Antibody variants against a biotin carboxyl carrier protein

A lysine on an exposed turn is the attachment point for biotin in the target, the biotin carboxyl carrier protein of acetyl-CoA carboxylase from Bacillota. The binder was an antibody Fv, numbered here sequentially along each chain. All structures and effects on binding were computed with a model rather than measured.

Target sequence: MDTAKIKEIISIFESSTLSSMHLEADDMKITLKKEGSAAVSAPLSISVPTPEAAVPVLEQPAQPAAQGDAVRSPLVGTFYAAPGAGAKPYVEVGSTVKEGDILCIIEAMKVMNEIHAPRAGVIKEIRVKDGDMVQFDEELMVIGD

Starting antibody: VH: QVQLQESGPGLVKPSETLSLTCTVSGFSVSNYPLHWVRQAPGKGLEWLGVIDKNGDTNYNTPFTSRLTISVDTSKNQFSLKLSSVTAADTAVYYCAREEGYALDHWGQGTLVTVSS VL: EIVLTQSPDFQSVTPKEKVTITCRASQSVSRWLHWYQQKPDQSPKLLIKHATELQSGIPSRFSGSGSGTDFTLTINSLEAEDAATYYCQQTEDTILTFGQGTKLEIK

Co-folded model of the target and the binder:
Amino acid sequence: MDTAKIKEIISIFESSTLSSMHLEADDMKITLKKEGSAAVSAPLSISVPTPEAAVPVLEQPAQPAAQGDAVRSPLVGTFYAAPGAGAKPYVEVGSTVKEGDILCIIEAMKVMNEIHAPRAGVIKEIRVKDGDMVQFDEELMVIGD
Amino acid sequence: QVQLQESGPGLVKPSETLSLTCTVSGFSVSNYPLHWVRQAPGKGLEWLGVIDKNGDTNYNTPFTSRLTISVDTSKNQFSLKLSSVTAADTAVYYCAREEGYALDHWGQGTLVTVSS
Amino acid sequence: EIVLTQSPDFQSVTPKEKVTITCRASQSVSRWLHWYQQKPDQSPKLLIKHATELQSGIPSRFSGSGSGTDFTLTINSLEAEDAATYYCQQTEDTILTFGQGTKLEIK
Repeated sequence: MDTAKIKEIISIFESSTLSSMHLEADDMKITLKKEGSAAVSAPLSISVPTPEAAVPVLEQPAQPAAQGDAVRSPLVGTFYAAPGAGAKPYVEVGSTVKEGDILCIIEAMKVMNEIHAPRAGVIKEIRVKDGDMVQFDEELMVIGD
Repeated sequence: QVQLQESGPGLVKPSETLSLTCTVSGFSVSNYPLHWVRQAPGKGLEWLGVIDKNGDTNYNTPFTSRLTISVDTSKNQFSLKLSSVTAADTAVYYCAREEGYALDHWGQGTLVTVSS
Repeated sequence: EIVLTQSPDFQSVTPKEKVTITCRASQSVSRWLHWYQQKPDQSPKLLIKHATELQSGIPSRFSGSGSGTDFTLTINSLEAEDAATYYCQQTEDTILTFGQGTKLEIK
């Protein structure tokens, strides 16, 4: 097992919202855990992109008005809409989901990562297609009421 | 080490049911979509169907009325039943595992001959 | 149903030469096109997934290219052990299909 690959996995875990991760590959088992999340709770303003007139700090391409919470990718990888080839997608626009339901898979570094619904709701929009390469924090879909 | 192995009768009479089992090791049948593919002698590959991680199945159109794919998690096996067989169902049958929409591991195949 | 048409059906090639096999889909399959090698009396083996991604353990002389409807498998310097039948497969549709196969022989 390459130490560079292990280092990459650790970086992914540290940048994610996961509190623990267990991986088994070949001859190796890795268990990663974050001690409490207090260090992240400091609400530091990241002002690099933020102007002195702070309120209108984000400029985005024009986005369609979508009511709900965006589900974002925790990593860079390949988006899979279905549990397998020939299978129905996990969700479609109009699907009702519960907190914890699997919405899609993001494959990164040959690891399949399930993306779970952060809350119950209805899928209002899906912004990516099967096979798209997605970036960290890219909006995958929108859950609304 | 990922392995798949087909087993079952090599000879089946016309109109009866062809029944095969795929025994796997190195992974759990509950964690991957699992496929059956066949190859008539001297012919190309023909996809039969899949059972996904949720237990849902999808079958190739000509087989929707005759084909059943099921999984037995306690034995780490999945199976194929094809009813009302004819000589046209004579083929080598392969089980295969899917990852990332591709069939990354295959069994060795088993020849099933349909003959009276 | 998405029909995959491979070309050629058969090819006899001198060792160390470059081999090109094409796969044309009747409609777009995006990048959900995979290549398999089947040697005589053996099961198929995955060579390339997602049109271009070489599988672990497969020699680097194999490569894949294309997206949408037109795909190519290339063997840059043919070895004797590469004599086999090659299949493309699409997994974009709910009904999965294979190409008819390309049989490759060594002169």

That lysine, K110, lay near the target's strand residues E107, M112 and E114. The site also included Y80, D130, G131 and a loop of small residues, A81 to A87, which offered mostly backbone. Each variant was compared with the template, meaning the best design so far, initially the starting antibody.

1. Heavy-chain E98M with light-chain T94N made predicted binding far weaker. E98 had rested against target G84 and A85 and hydrogen-bonded to the A85 backbone, whereas T94 had only grazed G86. The variant could not be placed reliably on the target. Methionine cannot match a carboxylate as a partner for a backbone amide, a plausible cause, although the two swaps were not separated.

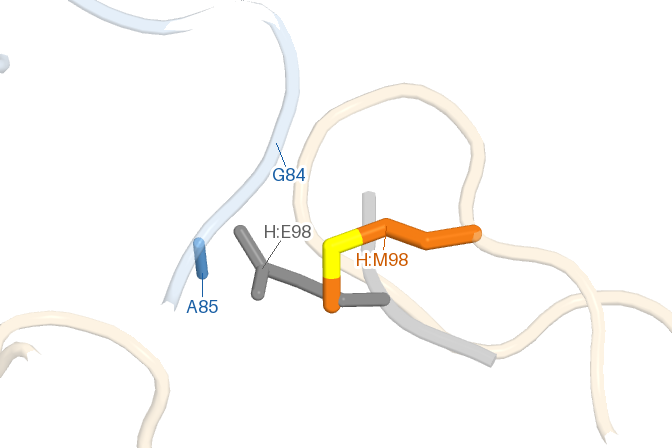
Heavy-chain E98M beside target G84 and A85, with the old side chain gray, the new one orange and target residues blue. Here and below, any dashes link polar atoms that lie close in one sampled model; the text goes by what most predictions agree on, which may be fewer bonds.

2. The heavy-chain Y101W variant underperformed badly in silico. This CDR-H3 tyrosine had contacted target Y80, G84, A85 and D130, with hydrogen bonds to D130 and the A82 backbone. Tryptophan gave no dependable pose. It is bulkier and lacks the hydroxyl, so it probably could not reproduce that fit.

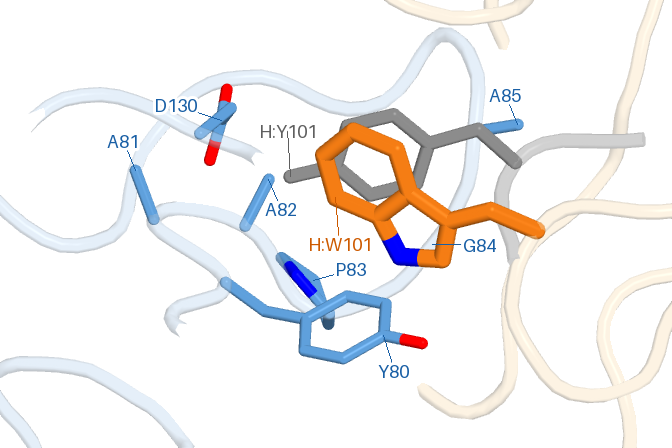
Heavy-chain Y101W with target Y80 through A85 and D130.

3. Light-chain L96Y was predicted to destabilize the complex severely. The CDR-L3 leucine had lain against target A85, a simple pairing of aliphatic side chains. The variant's placement was uncertain, but a large ring with a polar tip may have crowded the target loop.

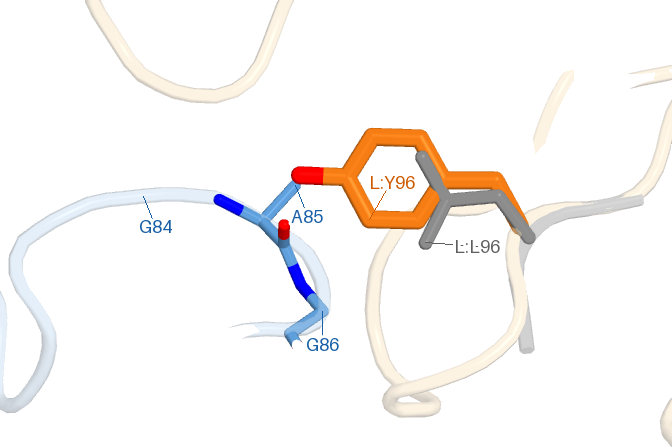
Light-chain L96Y laid onto the template's pose, near target G84, A85 and G86.

4. Heavy-chain E99R was expected to enhance affinity. The CDR-H3 glutamate had only brushed target M112. Arginine formed a salt bridge with E107, hydrogen-bonded to the K110 backbone and lay along K110 and M112, though close to the lysine's like charge. Elsewhere, heavy-chain K53 gained a salt bridge with target E114, and light-chain S56 a hydrogen bond to K110. Engaging this patch apparently outweighed the repulsion, and the variant became the template.

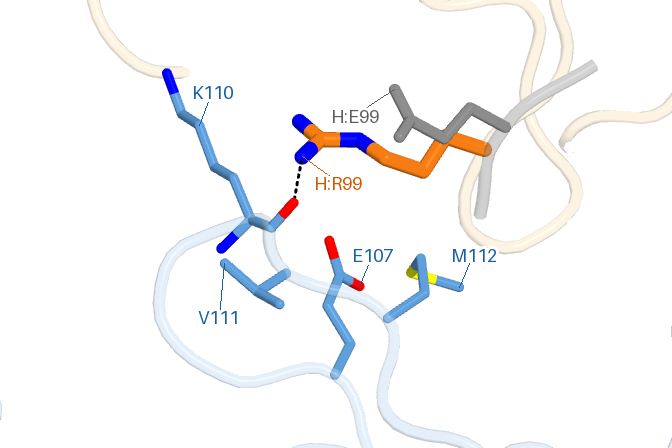
Heavy-chain E99R with target E107, K110, V111 and M112.

5. With heavy-chain K53N and light-chain K49L, the antibody was far less likely to bind, by the model. K53 had paired with target E114 and K49 with target E107. Neither neutral replacement could form a salt bridge, and no reliable pose emerged. Either loss, or both, may have been responsible.

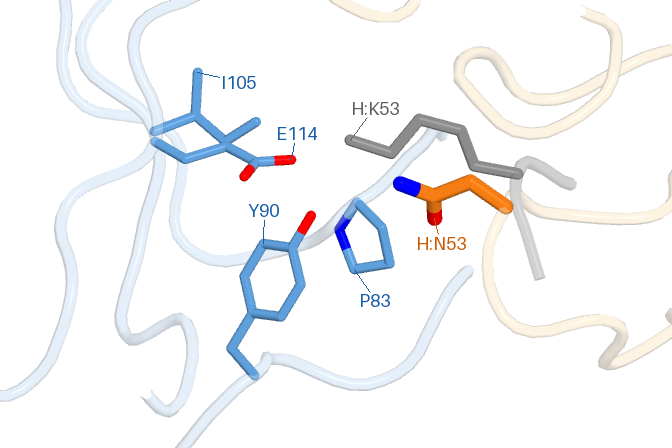
Heavy-chain K53N with target P83, Y90, I105 and E114.

6. Heavy-chain R99G/Y101F was expected to reduce affinity sharply. Glycine removed the side chain that had reached target E107, K110 and M112, while phenylalanine removed the hydroxyl from a residue that had hydrogen-bonded to A82 and D130. The model could not settle on a pose, and the cost of the hydroxyl alone remained unknown.

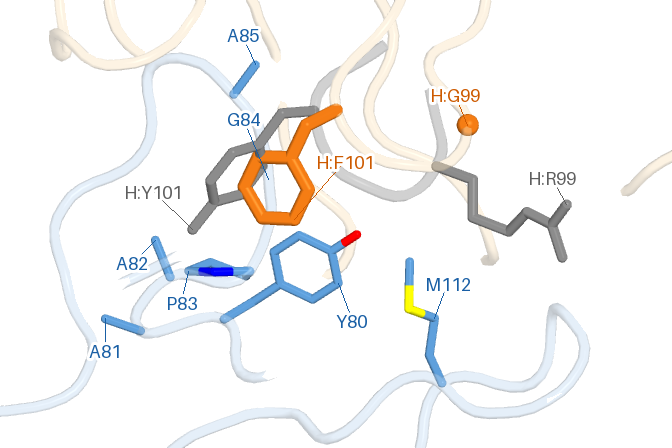
Heavy-chain R99G/Y101F with target Y80 through A85 and M112.

7. Predicted binding was weaker with light-chain R31H. The CDR-L1 arginine had touched target G131 and hydrogen-bonded to its backbone. The shorter histidine only skimmed D130 and G131, and the bond from light-chain S56 to target K110 also disappeared. These losses accompanied the decline without establishing its cause.

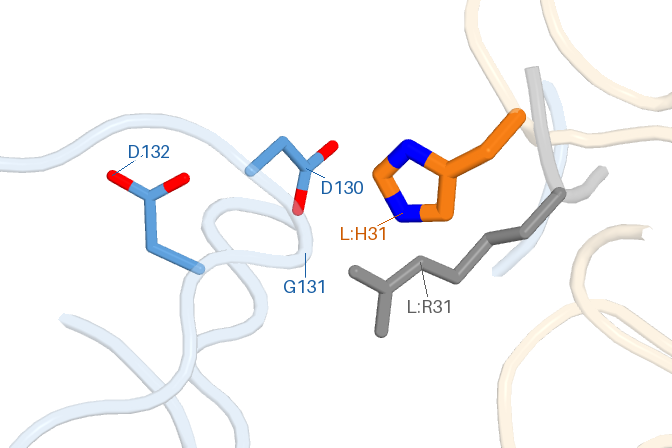
Light-chain R31H with target D130, G131 and D132.

8. Heavy-chain Y101G was predicted to destabilize the complex greatly. It deleted the ring that had spanned target Y80, the small-residue loop and D130, leaving no trustworthy pose. Since both enlarging and removing this side chain had been costly, the site appeared to need tyrosine's particular shape and polarity.

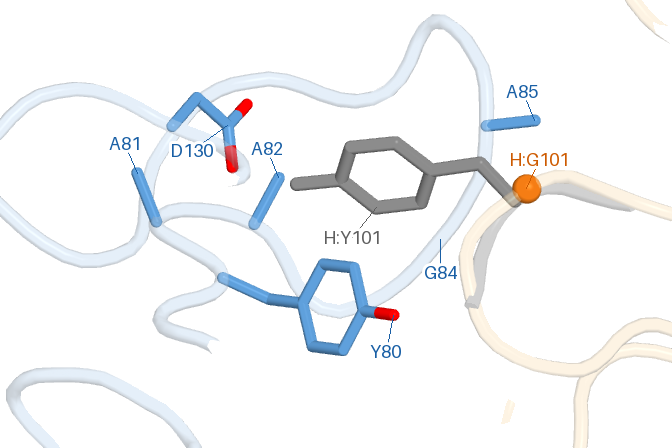
Heavy-chain Y101G laid onto the template's pose, with target Y80, A81, A82, G84, A85 and D130.

9. Light-chain H50R left the antibody much less likely to bind, by the model. The CDR-L2 histidine had packed against target Y80. Arginine hydrogen-bonded to Y80 instead, and neighboring light-chain K49 lost its salt bridge with target E107. A compact ring may have suited Y80 better than a long, flexible cation placed next to a lysine.

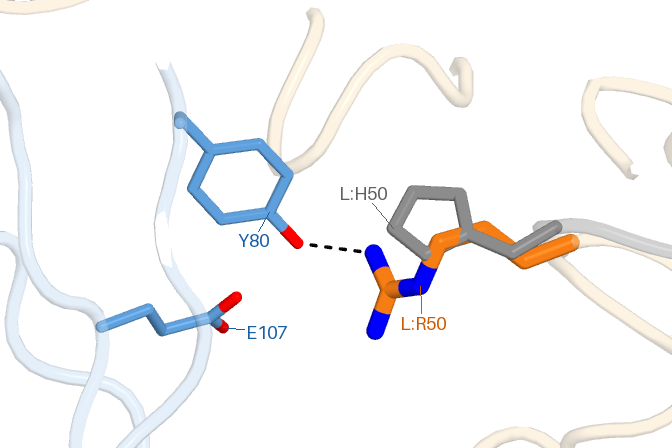
Light-chain H50R with target Y80 and E107.

10. Heavy-chain R99I with light-chain S56D outperformed the template in silico. Isoleucine gave up arginine's polar bonds but rested against target E107 and K110 without bringing a positive charge. Heavy-chain D104 now formed a salt bridge with K110, while heavy-chain Y32 bonded to the K110 backbone and contacted M112. On the light chain, D56 made no lasting contact where serine had bonded to K110, and W32 lost touch with target G131. Light-chain K49 lost its bridge to E107, which was therefore dispensable here. This comparison could not divide the credit, and both swaps were carried forward.

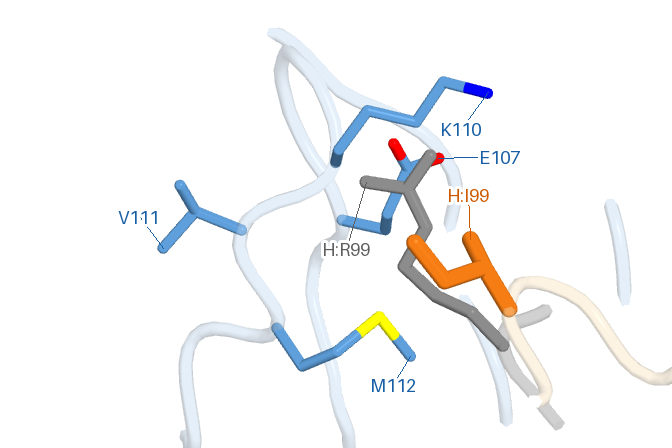
Heavy-chain R99I with target E107, K110, V111 and M112.

11. Heavy-chain I99R, with light-chain D56 retained, was expected to reduce affinity. Arginine recovered its bonds to target E107 and the K110 backbone, along with the nearby like charge. Heavy-chain Y32 left K110 and M112 for target D26, and heavy-chain Y101 lost its packing against A82, although light-chain W32 gained contact with Y80 and G131. This single swap isolated isoleucine's advantage and suggested that a salt bridge can cost more in disturbed neighbors than it returns.

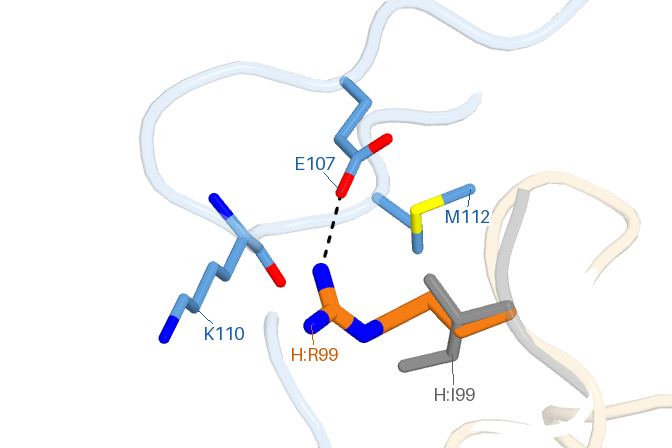
Heavy-chain I99R with target E107, K110 and M112, the template laid onto the new pose.

12. The heavy-chain I99Y variant underperformed in silico. Tyrosine hydrogen-bonded to target E107 and the backbones of K110 and V111, and also reached M112, but the pose shifted. Heavy-chain K53 gained contact with target P83, and light-chain W32 with Y80 and G131. As with arginine, heavy-chain Y32 lost K110 and M112, and heavy-chain Y101 its packing against A82. Because tyrosine is neutral, bulk seemed a better shared explanation than charge alone.

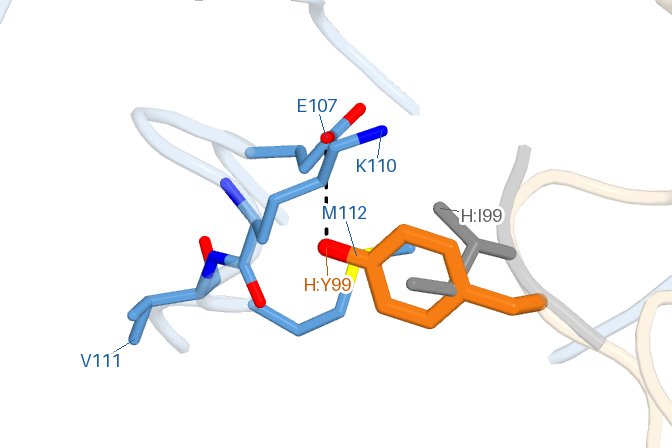
Heavy-chain I99Y with target E107, K110, V111 and M112.

13. Light-chain R31K gave stronger predicted binding and entered the template. Lysine lost arginine's hydrogen bond to the target G131 backbone and only grazed D130 and G131, much as histidine had. The contacts therefore did not explain the gain. Keeping a positive charge near D130 might account for lysine faring differently from histidine, but not for its advantage over arginine.

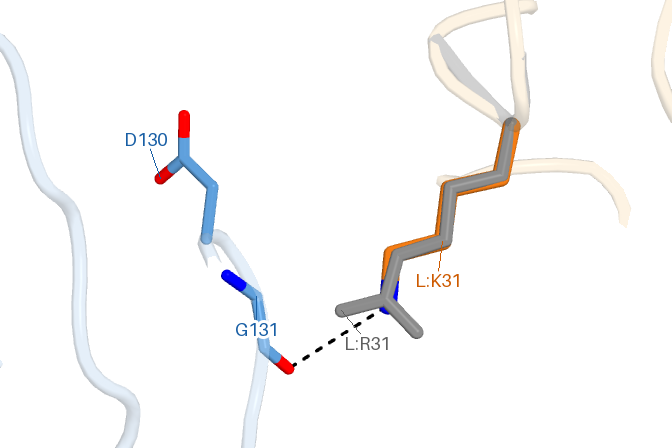
Light-chain R31K with target D130 and G131, the earlier antibody laid onto the new pose.

14. On the template carrying light-chain K31, heavy-chain I99R made predicted binding weaker. Arginine again bridged to target E107 while sitting near the charge of K110. Heavy-chain F27 and Y32 engaged target D26, but Y32 released K110 and M112, and heavy-chain D104 lost its salt bridge with K110. Isoleucine was kept, its value apparently lying in the contacts it let its neighbors make.

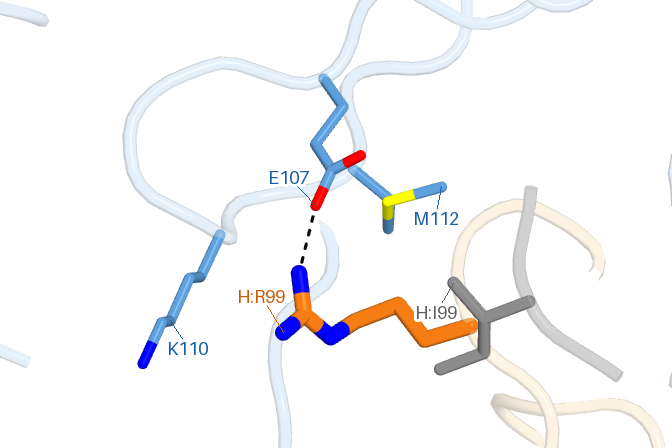
Heavy-chain I99R with target E107, K110 and M112.

15. Heavy-chain D52Y was predicted to stabilize the complex. This CDR-H2 aspartate had touched target P83 in the starting antibody but had no persistent contact in the template. Tyrosine lay across G84, A85 and A87 and hydrogen-bonded to the backbones of A85 and A87. Small residues leave their main chain accessible, which probably suited a flat ring bearing a hydroxyl. A backbone hydrogen bond between light-chain T91 and target G86 was lost, but the swap was retained.

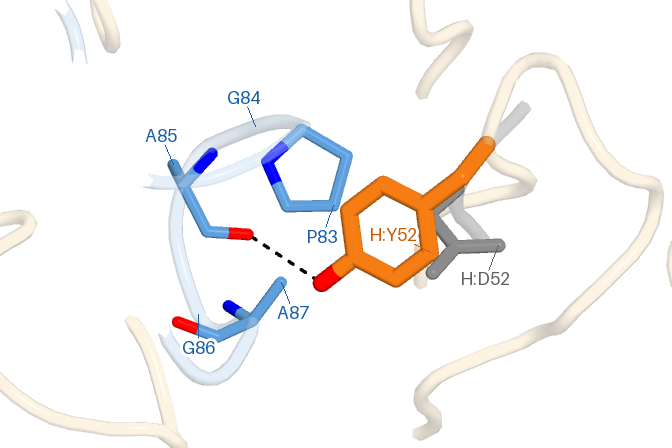
Heavy-chain D52Y with target P83 through A87.

The best design overall was variant 15, which differed from the start by heavy-chain D52Y/E99I and light-chain R31K/S56D. Its predicted binding was far stronger than that of the starting antibody, and its interface was modelled with confidence. In this complex, light-chain K31 did hydrogen-bond to the target G131 backbone.

Final antibody: VH: QVQLQESGPGLVKPSETLSLTCTVSGFSVSNYPLHWVRQAPGKGLEWLGVIYKNGDTNYNTPFTSRLTISVDTSKNQFSLKLSSVTAADTAVYYCAREIGYALDHWGQGTLVTVSS VL: EIVLTQSPDFQSVTPKEKVTITCRASQSVSKWLHWYQQKPDQSPKLLIKHATELQDGIPSRFSGSGSGTDFTLTINSLEAEDAATYYCQQTEDTILTFGQGTKLEIK

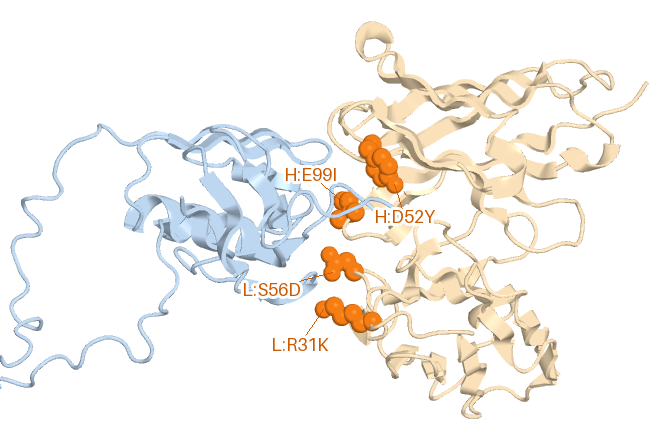
The whole final complex, with the target pale blue, the antibody pale orange and side chains that differ from the start as orange spheres.

Taken together, the predictions favored a binder that gripped the backbone of the target's A81 to A87 loop. Tyrosines at heavy-chain 52 and 101 supplied both flat surface and hydrogen bonds, with Y101 also reaching target Y80 and D130. Heavy-chain E98 bonded to the A85 backbone, while the modestly sized light-chain T91 and L96 packed against that alanine. Target Y80 was met by the rings of light-chain W32 and H50, and lysine was the preferred residue at light-chain 31, beside target G131.

Around target K110, the predictions favored a compact hydrophobic side chain at heavy-chain 99, with heavy-chain Y32 bonding to the lysine's backbone and heavy-chain D104 pairing with its charge. Heavy-chain K53 provided a cation for target E114, whereas light-chain D56 had no demonstrated benefit of its own. The model disfavored replacing heavy-chain Y101, placing tyrosine at light-chain 96 or arginine at light-chain 50, and the double swaps that removed heavy-chain E98 or K53. Arginine and tyrosine at heavy-chain 99 made more polar bonds than isoleucine yet underperformed it in silico, so a side chain was best judged by its effect on the whole interface.